Target, a zinc-finger domain-containing transcription factor from Paenibacillus (possibly a single domain of it): MEDKMDFICPVCGYDELKQPPYDEKGNESFDVCLCCGFEFGVDDMLFTFEAYRKEWLSNGAKWFFANIQSDNWSVDDQLKNIEKIKPMYTPYNRRKR

Starting binder, a 118-residue nanobody: QVQLVESGGGLVQAGGSLRLSCVVSGSTFSSDVLGWYRQAPGKQRELVAAIISRGQIVYVDSVKGRFTISKDNAKKTVYLQMNSLKPEDTADYFCNLRDRYDPDDQVWGQGTQVTVSS

The predicted pose of the binder on its target:
Amino acid sequence: MEDKMDFICPVCGYDELKQPPYDEKGNESFDVCLCCGFEFGVDDMLFTFEAYRKEWLSNGAKWFFANIQSDNWSVDDQLKNIEKIKPMYTPYNRRKR
Amino acid sequence: QVQLVESGGGLVQAGGSLRLSCVVSGSTFSSDVLGWYRQAPGKQRELVAAIISRGQIVYVDSVKGRFTISKDNAKKTVYLQMNSLKPEDTADYFCNLRDRYDPDDQVWGQGTQVTVSS
């Protein structure tokens, strides 16, 4: 129940992640968002959230694991969830070079 | 070349148990998306369970608490433990291996029949 707002994919707004993408220390979960396919701890070494989102949208916003896509799913509605993410919800260490 | 061989299907009475196995060859296995699907006569193939990443697992609601998917990286084998079987679980069960990033890059097994009698 606590921390539900931390269970939102920062790329696509999918709000049913099983755990936060990054913990409070910035350690990556290595989970894959079942909607957009972003792997936390892998793709963030290559892409910003915004760049991955743009590419994902340009390819039709296809589900990584479409088996769980609901019949009434709306990408525009889902993207609004990104605004709910706390400002400190950012990956650490992926910008370390 | 990737190949998947399922086994463990059969005839079982309602309330019984079966364990399906799928042996994978020709793949590194550990990074792939692995799943069990089923298809009853006249119906579309449907997801049963999938392993997406290390601890990330998906179940369809109708099997939660009854079925368990697992894998053994050393044996390149994915399992489906099916408990408390019901007649509606009767179907051909298929193993699937899919590339993490390209959903079109996937392989299916030949299937193993599970029949649950009442």

The site on the target combines a hydrophobic patch (Val32, Leu34, Phe64 and Phe65) with the acidic Glu39, on a strand, and Asp43, on a helix. Numbering runs sequentially along each chain and follows no antibody scheme. All structures and outcomes here are computed predictions, not measurements. Each mutant is made from and compared with the baseline, the best design so far.

## Mutant 1: V33L+S53G

Q: Binder Val33 in CDR1 grazes target Phe64, and Ser53 in CDR2 grazes target Phe30. Would one expect V33L+S53G to bind less well than the starting design?

A: No, comparable binding is expected, so the baseline stays. Leu33 rests against target Phe64 and Phe65, while Gly53 makes no lasting contact. The added packing brings no evident net gain.

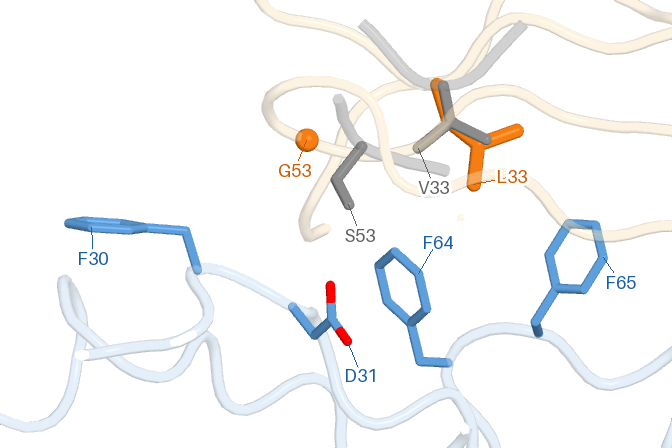
V33L+S53G near target Phe30, Phe64 and Phe65, with old side chains gray, new ones orange and target residues blue. Throughout, dashed lines are the polar contacts of just the one model drawn; the text follows the consensus of the predictions, so the two can differ.

## Mutant 2: D99F+Y101R

Q: In CDR3, Asp99 has no stable target contact, while Tyr101 touches and hydrogen-bonds to target Asp43. Does the binder attach better after D99F+Y101R?

A: Yes, it is predicted to attach better, and this becomes the baseline. Arg101 forms salt bridges with target Glu39 and Asp43, while Phe99 stays unengaged. Elsewhere, binder Tyr37 meets target Asn67, binder Pro103 meets Phe64, and binder Arg98 shifts from Phe64 to Phe65. Charge pairing plausibly helps, though neither substitution is tested alone.

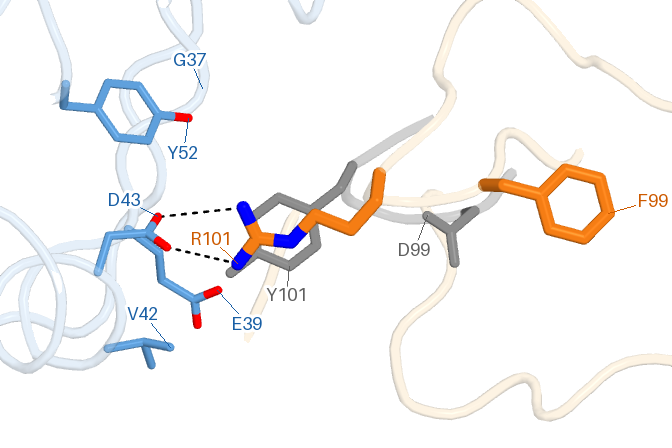
D99F+Y101R with target Glu39 and Asp43.

## Mutant 3: Q56E+R100Y

Q: Gln56 in CDR2 lies against target Asp31 and Val32, hydrogen-bonding to the Val32 backbone. Arg100 in CDR3 touches target Val32 and Phe64, bonds to the Gly37 backbone and pairs with Glu39 and Asp43. Is binding better or worse after Q56E+R100Y?

A: Far worse, by prediction. No reliable bound arrangement emerges. Removing a positive charge and adding a negative one probably suits this acidic site poorly.

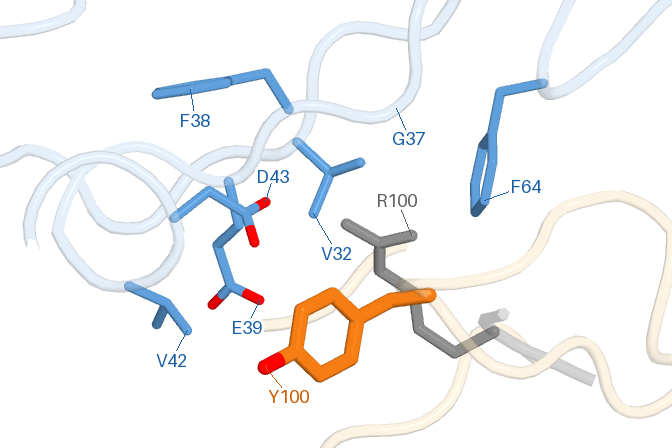
R100Y with target Val32, Glu39, Asp43 and Phe64.

## Mutant 4: R100H+P103F

Q: Binder Arg100 pairs with the target's acids, and Pro103, also in CDR3, leans on target Phe64. Does R100H+P103F reduce affinity?

A: Yes, predicted affinity falls sharply. The binder cannot be placed with confidence. Histidine, shorter and mostly neutral, likely cannot replace arginine's salt bridges, and the bulk of Phe103 may also matter.

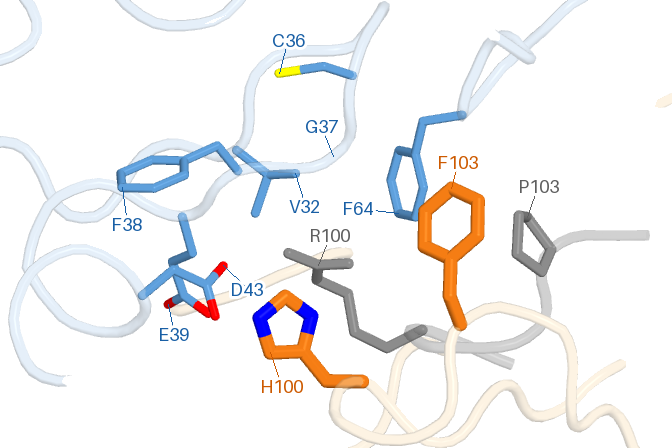
R100H+P103F with target Glu39, Asp43 and Phe64.

## Mutant 5: V58I+R98M

Q: Val58 in CDR2 just reaches target Leu34. Arg98 in CDR3 contacts target Phe65 and hydrogen-bonds to Asn67. Does V58I+R98M reduce binding?

A: No, it increases modelled binding, and both substitutions join the baseline. Ile58 fits against target Leu34 and Phe65, and Met98 against target Phe64 and Phe65. Fuller coverage of the hydrophobic patch seems to outweigh the lost hydrogen bond.

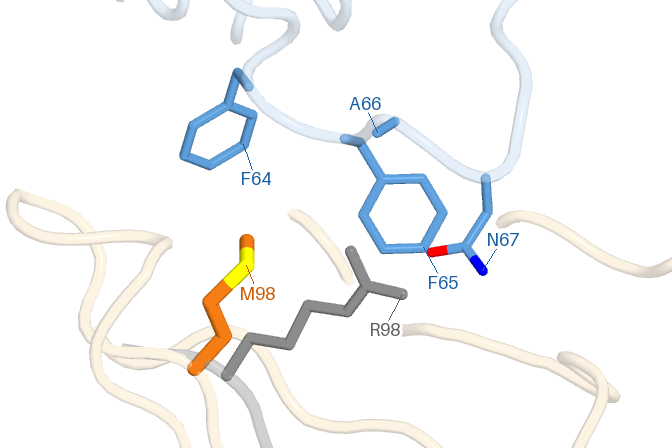
R98M with target Phe64, Phe65 and Asn67.

## Mutant 6: V33S+I58N

Q: Binder Val33 now sits against target Phe64, and binder Ile58 against Leu34 and Phe65. Is V33S+I58N predicted to bind less well than the baseline?

A: Yes, it is predicted to bind much less well. No convincing complex forms in the model. Both substitutions put polar groups where hydrophobic ones face the patch, and burying these without partners is probably costly.

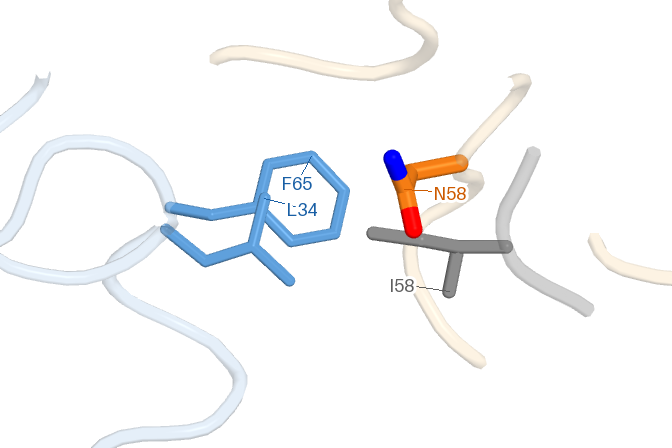
I58N with target Leu34 and Phe65.

## Mutant 7: I52V+Q56M

Q: Ile52 in CDR2 nestles among target Val32, Leu34 and Phe65, and binder Gln56 bonds to the Val32 backbone. Does the binder attach better after I52V+Q56M?

A: No, it is predicted to attach far less well. Val52 touches target Leu34 and Phe64 but leaves Val32 and Phe65. Met56 touches target Val32 and Leu34 without the hydrogen bond. Hydrophobic contact alone apparently cannot replace the original fit.

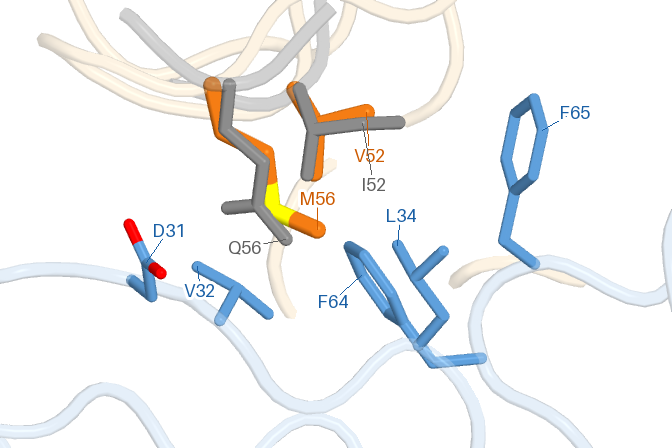
I52V+Q56M with target Val32, Leu34, Phe64 and Phe65.

## Mutant 8: S53F+R101N

Q: In this baseline, binder Ser53 hydrogen-bonds to the target's Phe30 backbone, and binder Arg101 pairs with Asp43. Would S53F+R101N bind better or worse?

A: Much worse, as computed. Phe53 meets target Val32 and Phe64, while Asn101 disengages. Binder Ile52 loses target Phe65, and binder Arg100 loses Val32 and Gly37. Binder Arg54 gains a salt bridge to target Glu39, but binder Lys64 nears the like-charged target Lys18. The new ring may displace its neighbors, compounding the loss of Arg101.

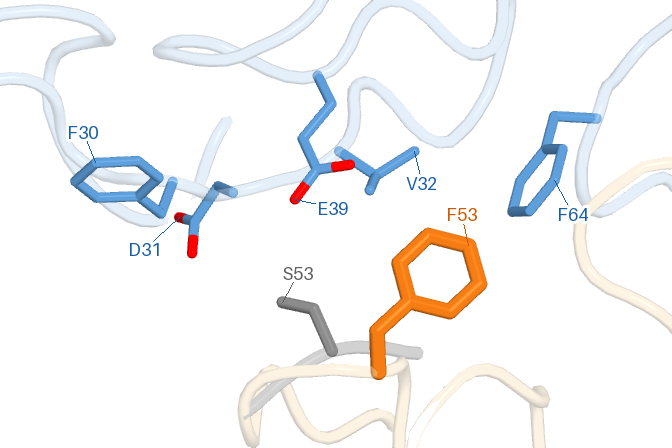
S53F with target Phe30, Val32 and Phe64.

## Mutant 9: I52L+Q56D

Q: Binder Ile52 occupies the hydrophobic patch, and binder Gln56 holds the target's Val32 backbone. Does I52L+Q56D reduce affinity?

A: Yes, computed affinity drops steeply. The binder's placement is uncertain. Leucine's different branching may spoil the fit, while aspartate is shorter than glutamine, lacks its amide and may repel target Asp31.

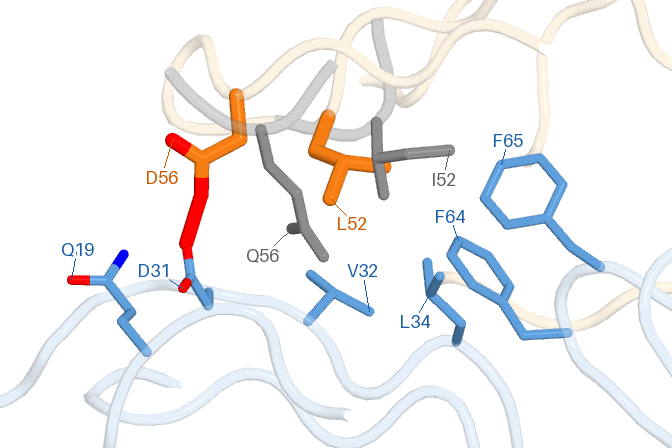
I52L+Q56D with target Asp31, Val32, Leu34 and Phe65.

## Mutant 10: S53T+G55R

Q: In CDR2, Ser53 bonds to the target's Phe30 backbone, and Gly55 has no regular partner. Does S53T+G55R reduce binding?

A: No, predicted binding increases, and the pair is carried forward. Thr53 only brushes target Phe30, Asp31 and Val32, and Arg55 brushes target Ser29. These faint contacts do not explain the gain.

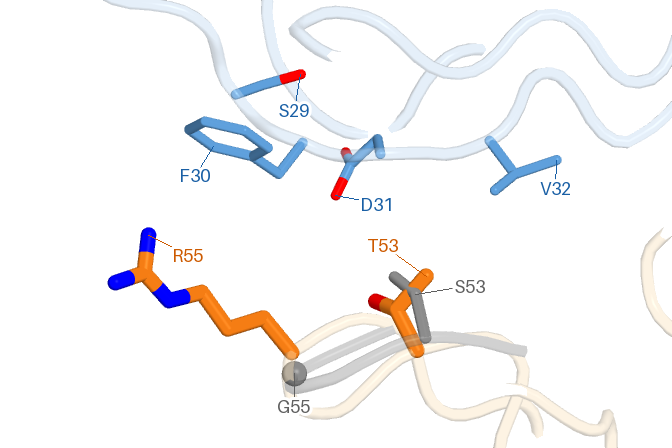
S53T+G55R with target Ser29, Phe30, Asp31 and Val32.

## Mutant 11: R101Q+P103S

Q: Binder Arg101 bridges to target Glu39 and Asp43, and binder Pro103 touches Phe64. Would one expect R101Q+P103S to bind less well than the baseline?

A: Yes, it is expected to bind less well. Ser103 still touches target Phe64, but Gln101 has no lasting contact, so the missing salt bridges are the likelier cause.

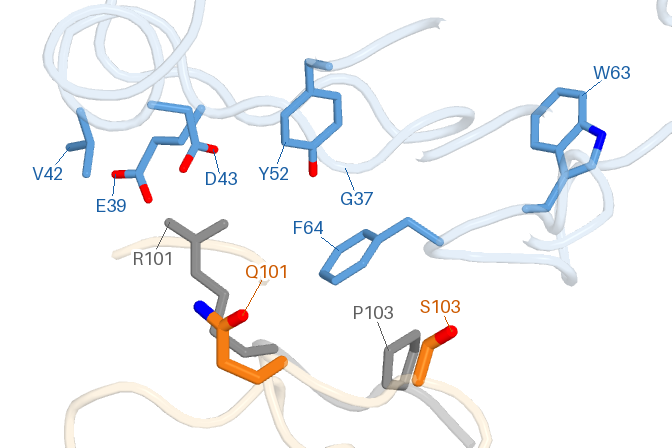
R101Q+P103S with target Glu39, Asp43 and Phe64.

## Mutant 12: R100N+R101Y

Q: Binder Arg100 and Arg101 both pair with target Glu39 and Asp43. Does the binder attach better after R100N+R101Y?

A: No, modelled attachment is far weaker. Asn100 disengages, Tyr101 lies against target Phe64, and binder Val33 loses that ring. Leaving the acids without either arginine probably accounts for much of this.

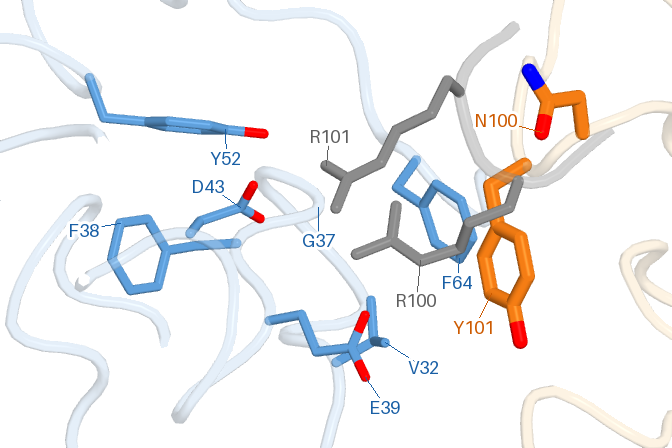
R100N+R101Y with target Glu39, Asp43 and Phe64.

## Mutant 13: A50W+I58K

Q: In CDR2, Ala50 abuts target Phe65, and Ile58 covers target Leu34 and Phe65. Is binding better or worse after A50W+I58K?

A: Far worse, the prediction says. There is no dependable structure to inspect. Tryptophan may crowd the space alanine fills, and lysine would bring charge onto a hydrophobic surface.

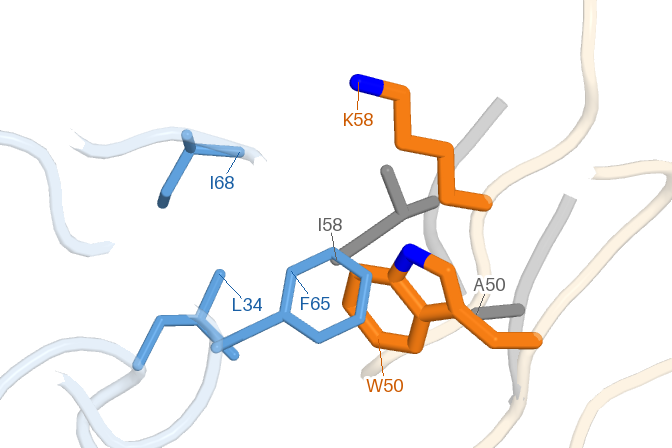
A50W+I58K with target Leu34 and Phe65.

## Mutant 14: I52M+Q56Y

Q: Binder Ile52 contacts target Val32, Leu34 and Phe65, while binder Gln56 touches Asp31 and bonds to the Val32 backbone. Does I52M+Q56Y reduce affinity?

A: Yes, expected affinity decreases greatly. The model settles on no clear arrangement. Flexible methionine and bulky tyrosine may be unable to reproduce the close packing and backbone bond.

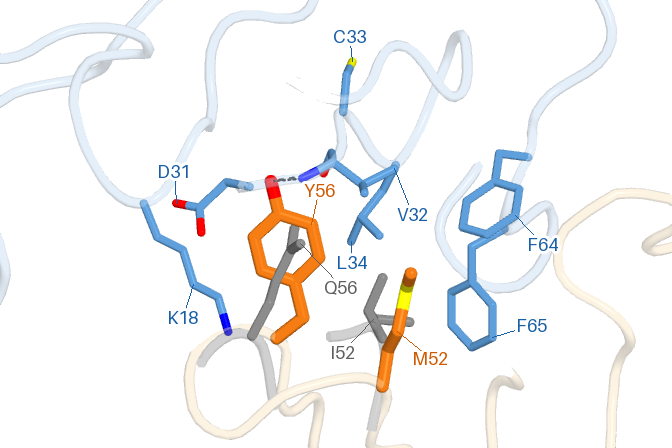
I52M+Q56Y with target Asp31, Val32, Leu34 and Phe65.

## Mutant 15: D32N+R55H

Q: Binder Asp32 in CDR1 has no persistent target contact, and binder Arg55 skims target Ser29. Does D32N+R55H reduce binding?

A: No, predicted binding holds, and the baseline is unchanged. Neither Asn32 nor His55 engages the target steadily, suggesting that these positions are peripheral and that 55 need not be arginine.

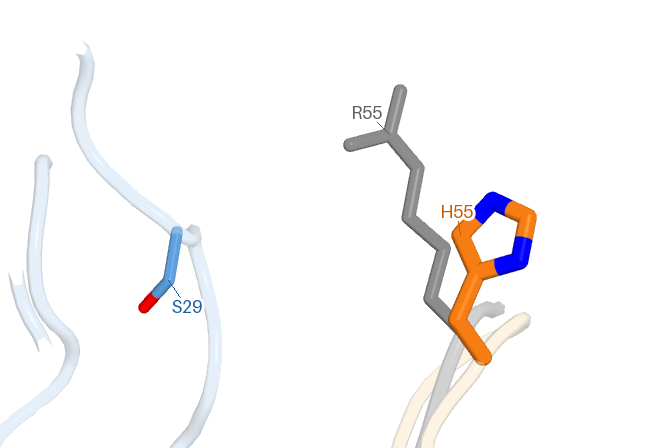
R55H with target Ser29.

## Mutant 16: A50L+R100Q

Q: Binder Ala50 touches target Phe65, while binder Arg100 spans the patch and the acids. Is A50L+R100Q expected to bind less well than the baseline?

A: Yes, a large loss is predicted. Leu50 keeps target Phe65, but Gln100 holds none of arginine's contacts. Among other shifts, binder Ile52 trades target Leu34 for Phe64, and framework Tyr37 and Leu47 lose interactions with target Asn67. Losing Arg100 likely matters, though the larger Leu50 may also nudge the interface.

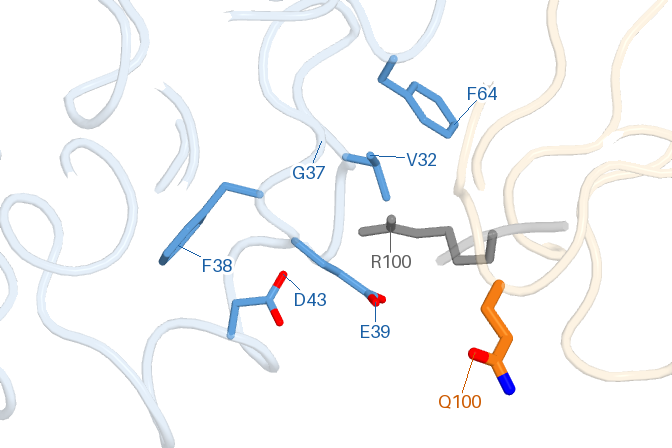
R100Q with target Val32, Glu39, Asp43 and Phe64.

## Mutant 17: I52Y+I58F

Q: Binder Ile52 and Ile58 share target Leu34 and Phe65. Would I52Y+I58F bind better or worse?

A: Much worse, as modelled. No trustworthy complex emerges. Aromatic rings may be too large for the space the isoleucines occupy.

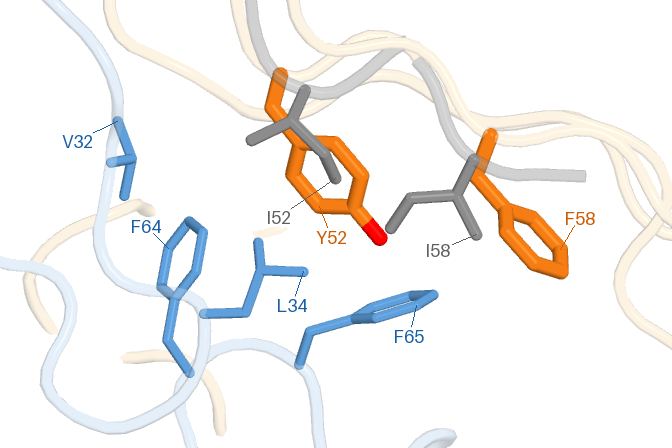
I52Y+I58F with target Val32, Leu34 and Phe65.

## Mutant 18: R100W+R101N

Q: Binder Arg100 and Arg101 engage target Glu39 and Asp43, with Arg100 also touching target Val32, Gly37 and Phe64. Does R100W+R101N reduce affinity?

A: Yes, predicted affinity is far lower. Trp100 retains target Val32 and Phe64, but Asn101 disengages, and the salt bridges and Gly37 bond disappear. Binder Lys64 also approaches target Lys18. Packing alone seems unable to replace the arginines' polar interactions.

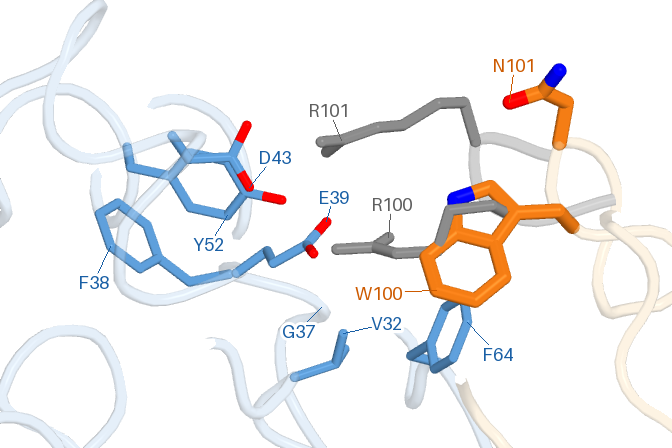
R100W+R101N with target Val32, Glu39, Asp43 and Phe64.

## What the predictions favor

The best design is mutant 10, carrying S53T+G55R+V58I+R98M+D99F+Y101R: QVQLVESGGGLVQAGGSLRLSCVVSGSTFSSDVLGWYRQAPGKQRELVAAIITRRQIIYVDSVKGRFTISKDNAKKTVYLQMNSLKPEDTADYFCNLMFRRDPDDQVWGQGTQVTVSS

It is predicted to bind far better than the start, with moderate confidence in its modelled interface.

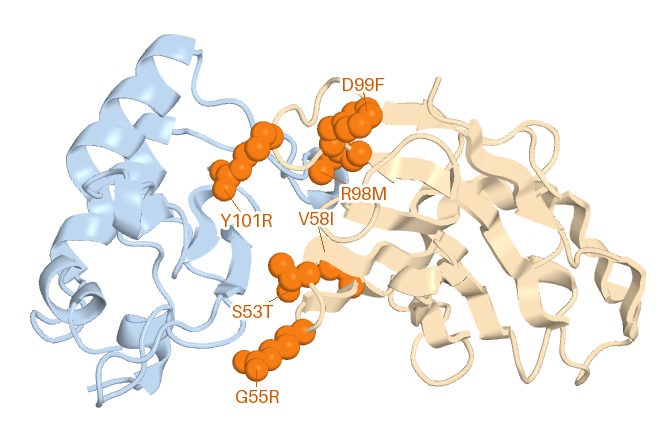
The final complex, with the target pale blue, the binder pale orange and side chains that differ from the start as orange spheres.

The predictions favor arginine at binder positions 100 and 101, facing target Glu39 and Asp43. Arg100 also reaches the hydrophobic patch and the target's Gly37 backbone, and every mutant replacing it fares far worse.

Over the patch, they favor nonpolar binder side chains of fitting size: small Ala50, branched Ile52 and Ile58, and Val33, Met98 and Pro103 around target Phe64. Binder Gln56 supplies an amide for the target's Val32 backbone. Framework Tyr37 and Leu47 add contact with target Asn67, and binder Asp104 pairs with target Lys62.

Because substitutions come in pairs, individual roles remain inferences. Still, the predictions argue against removing Arg100 or Arg101, reshaping Ile52 and Gln56, or placing polar groups or large rings where CDR2 meets the patch. Binder positions 32 and 55 appear more forgiving.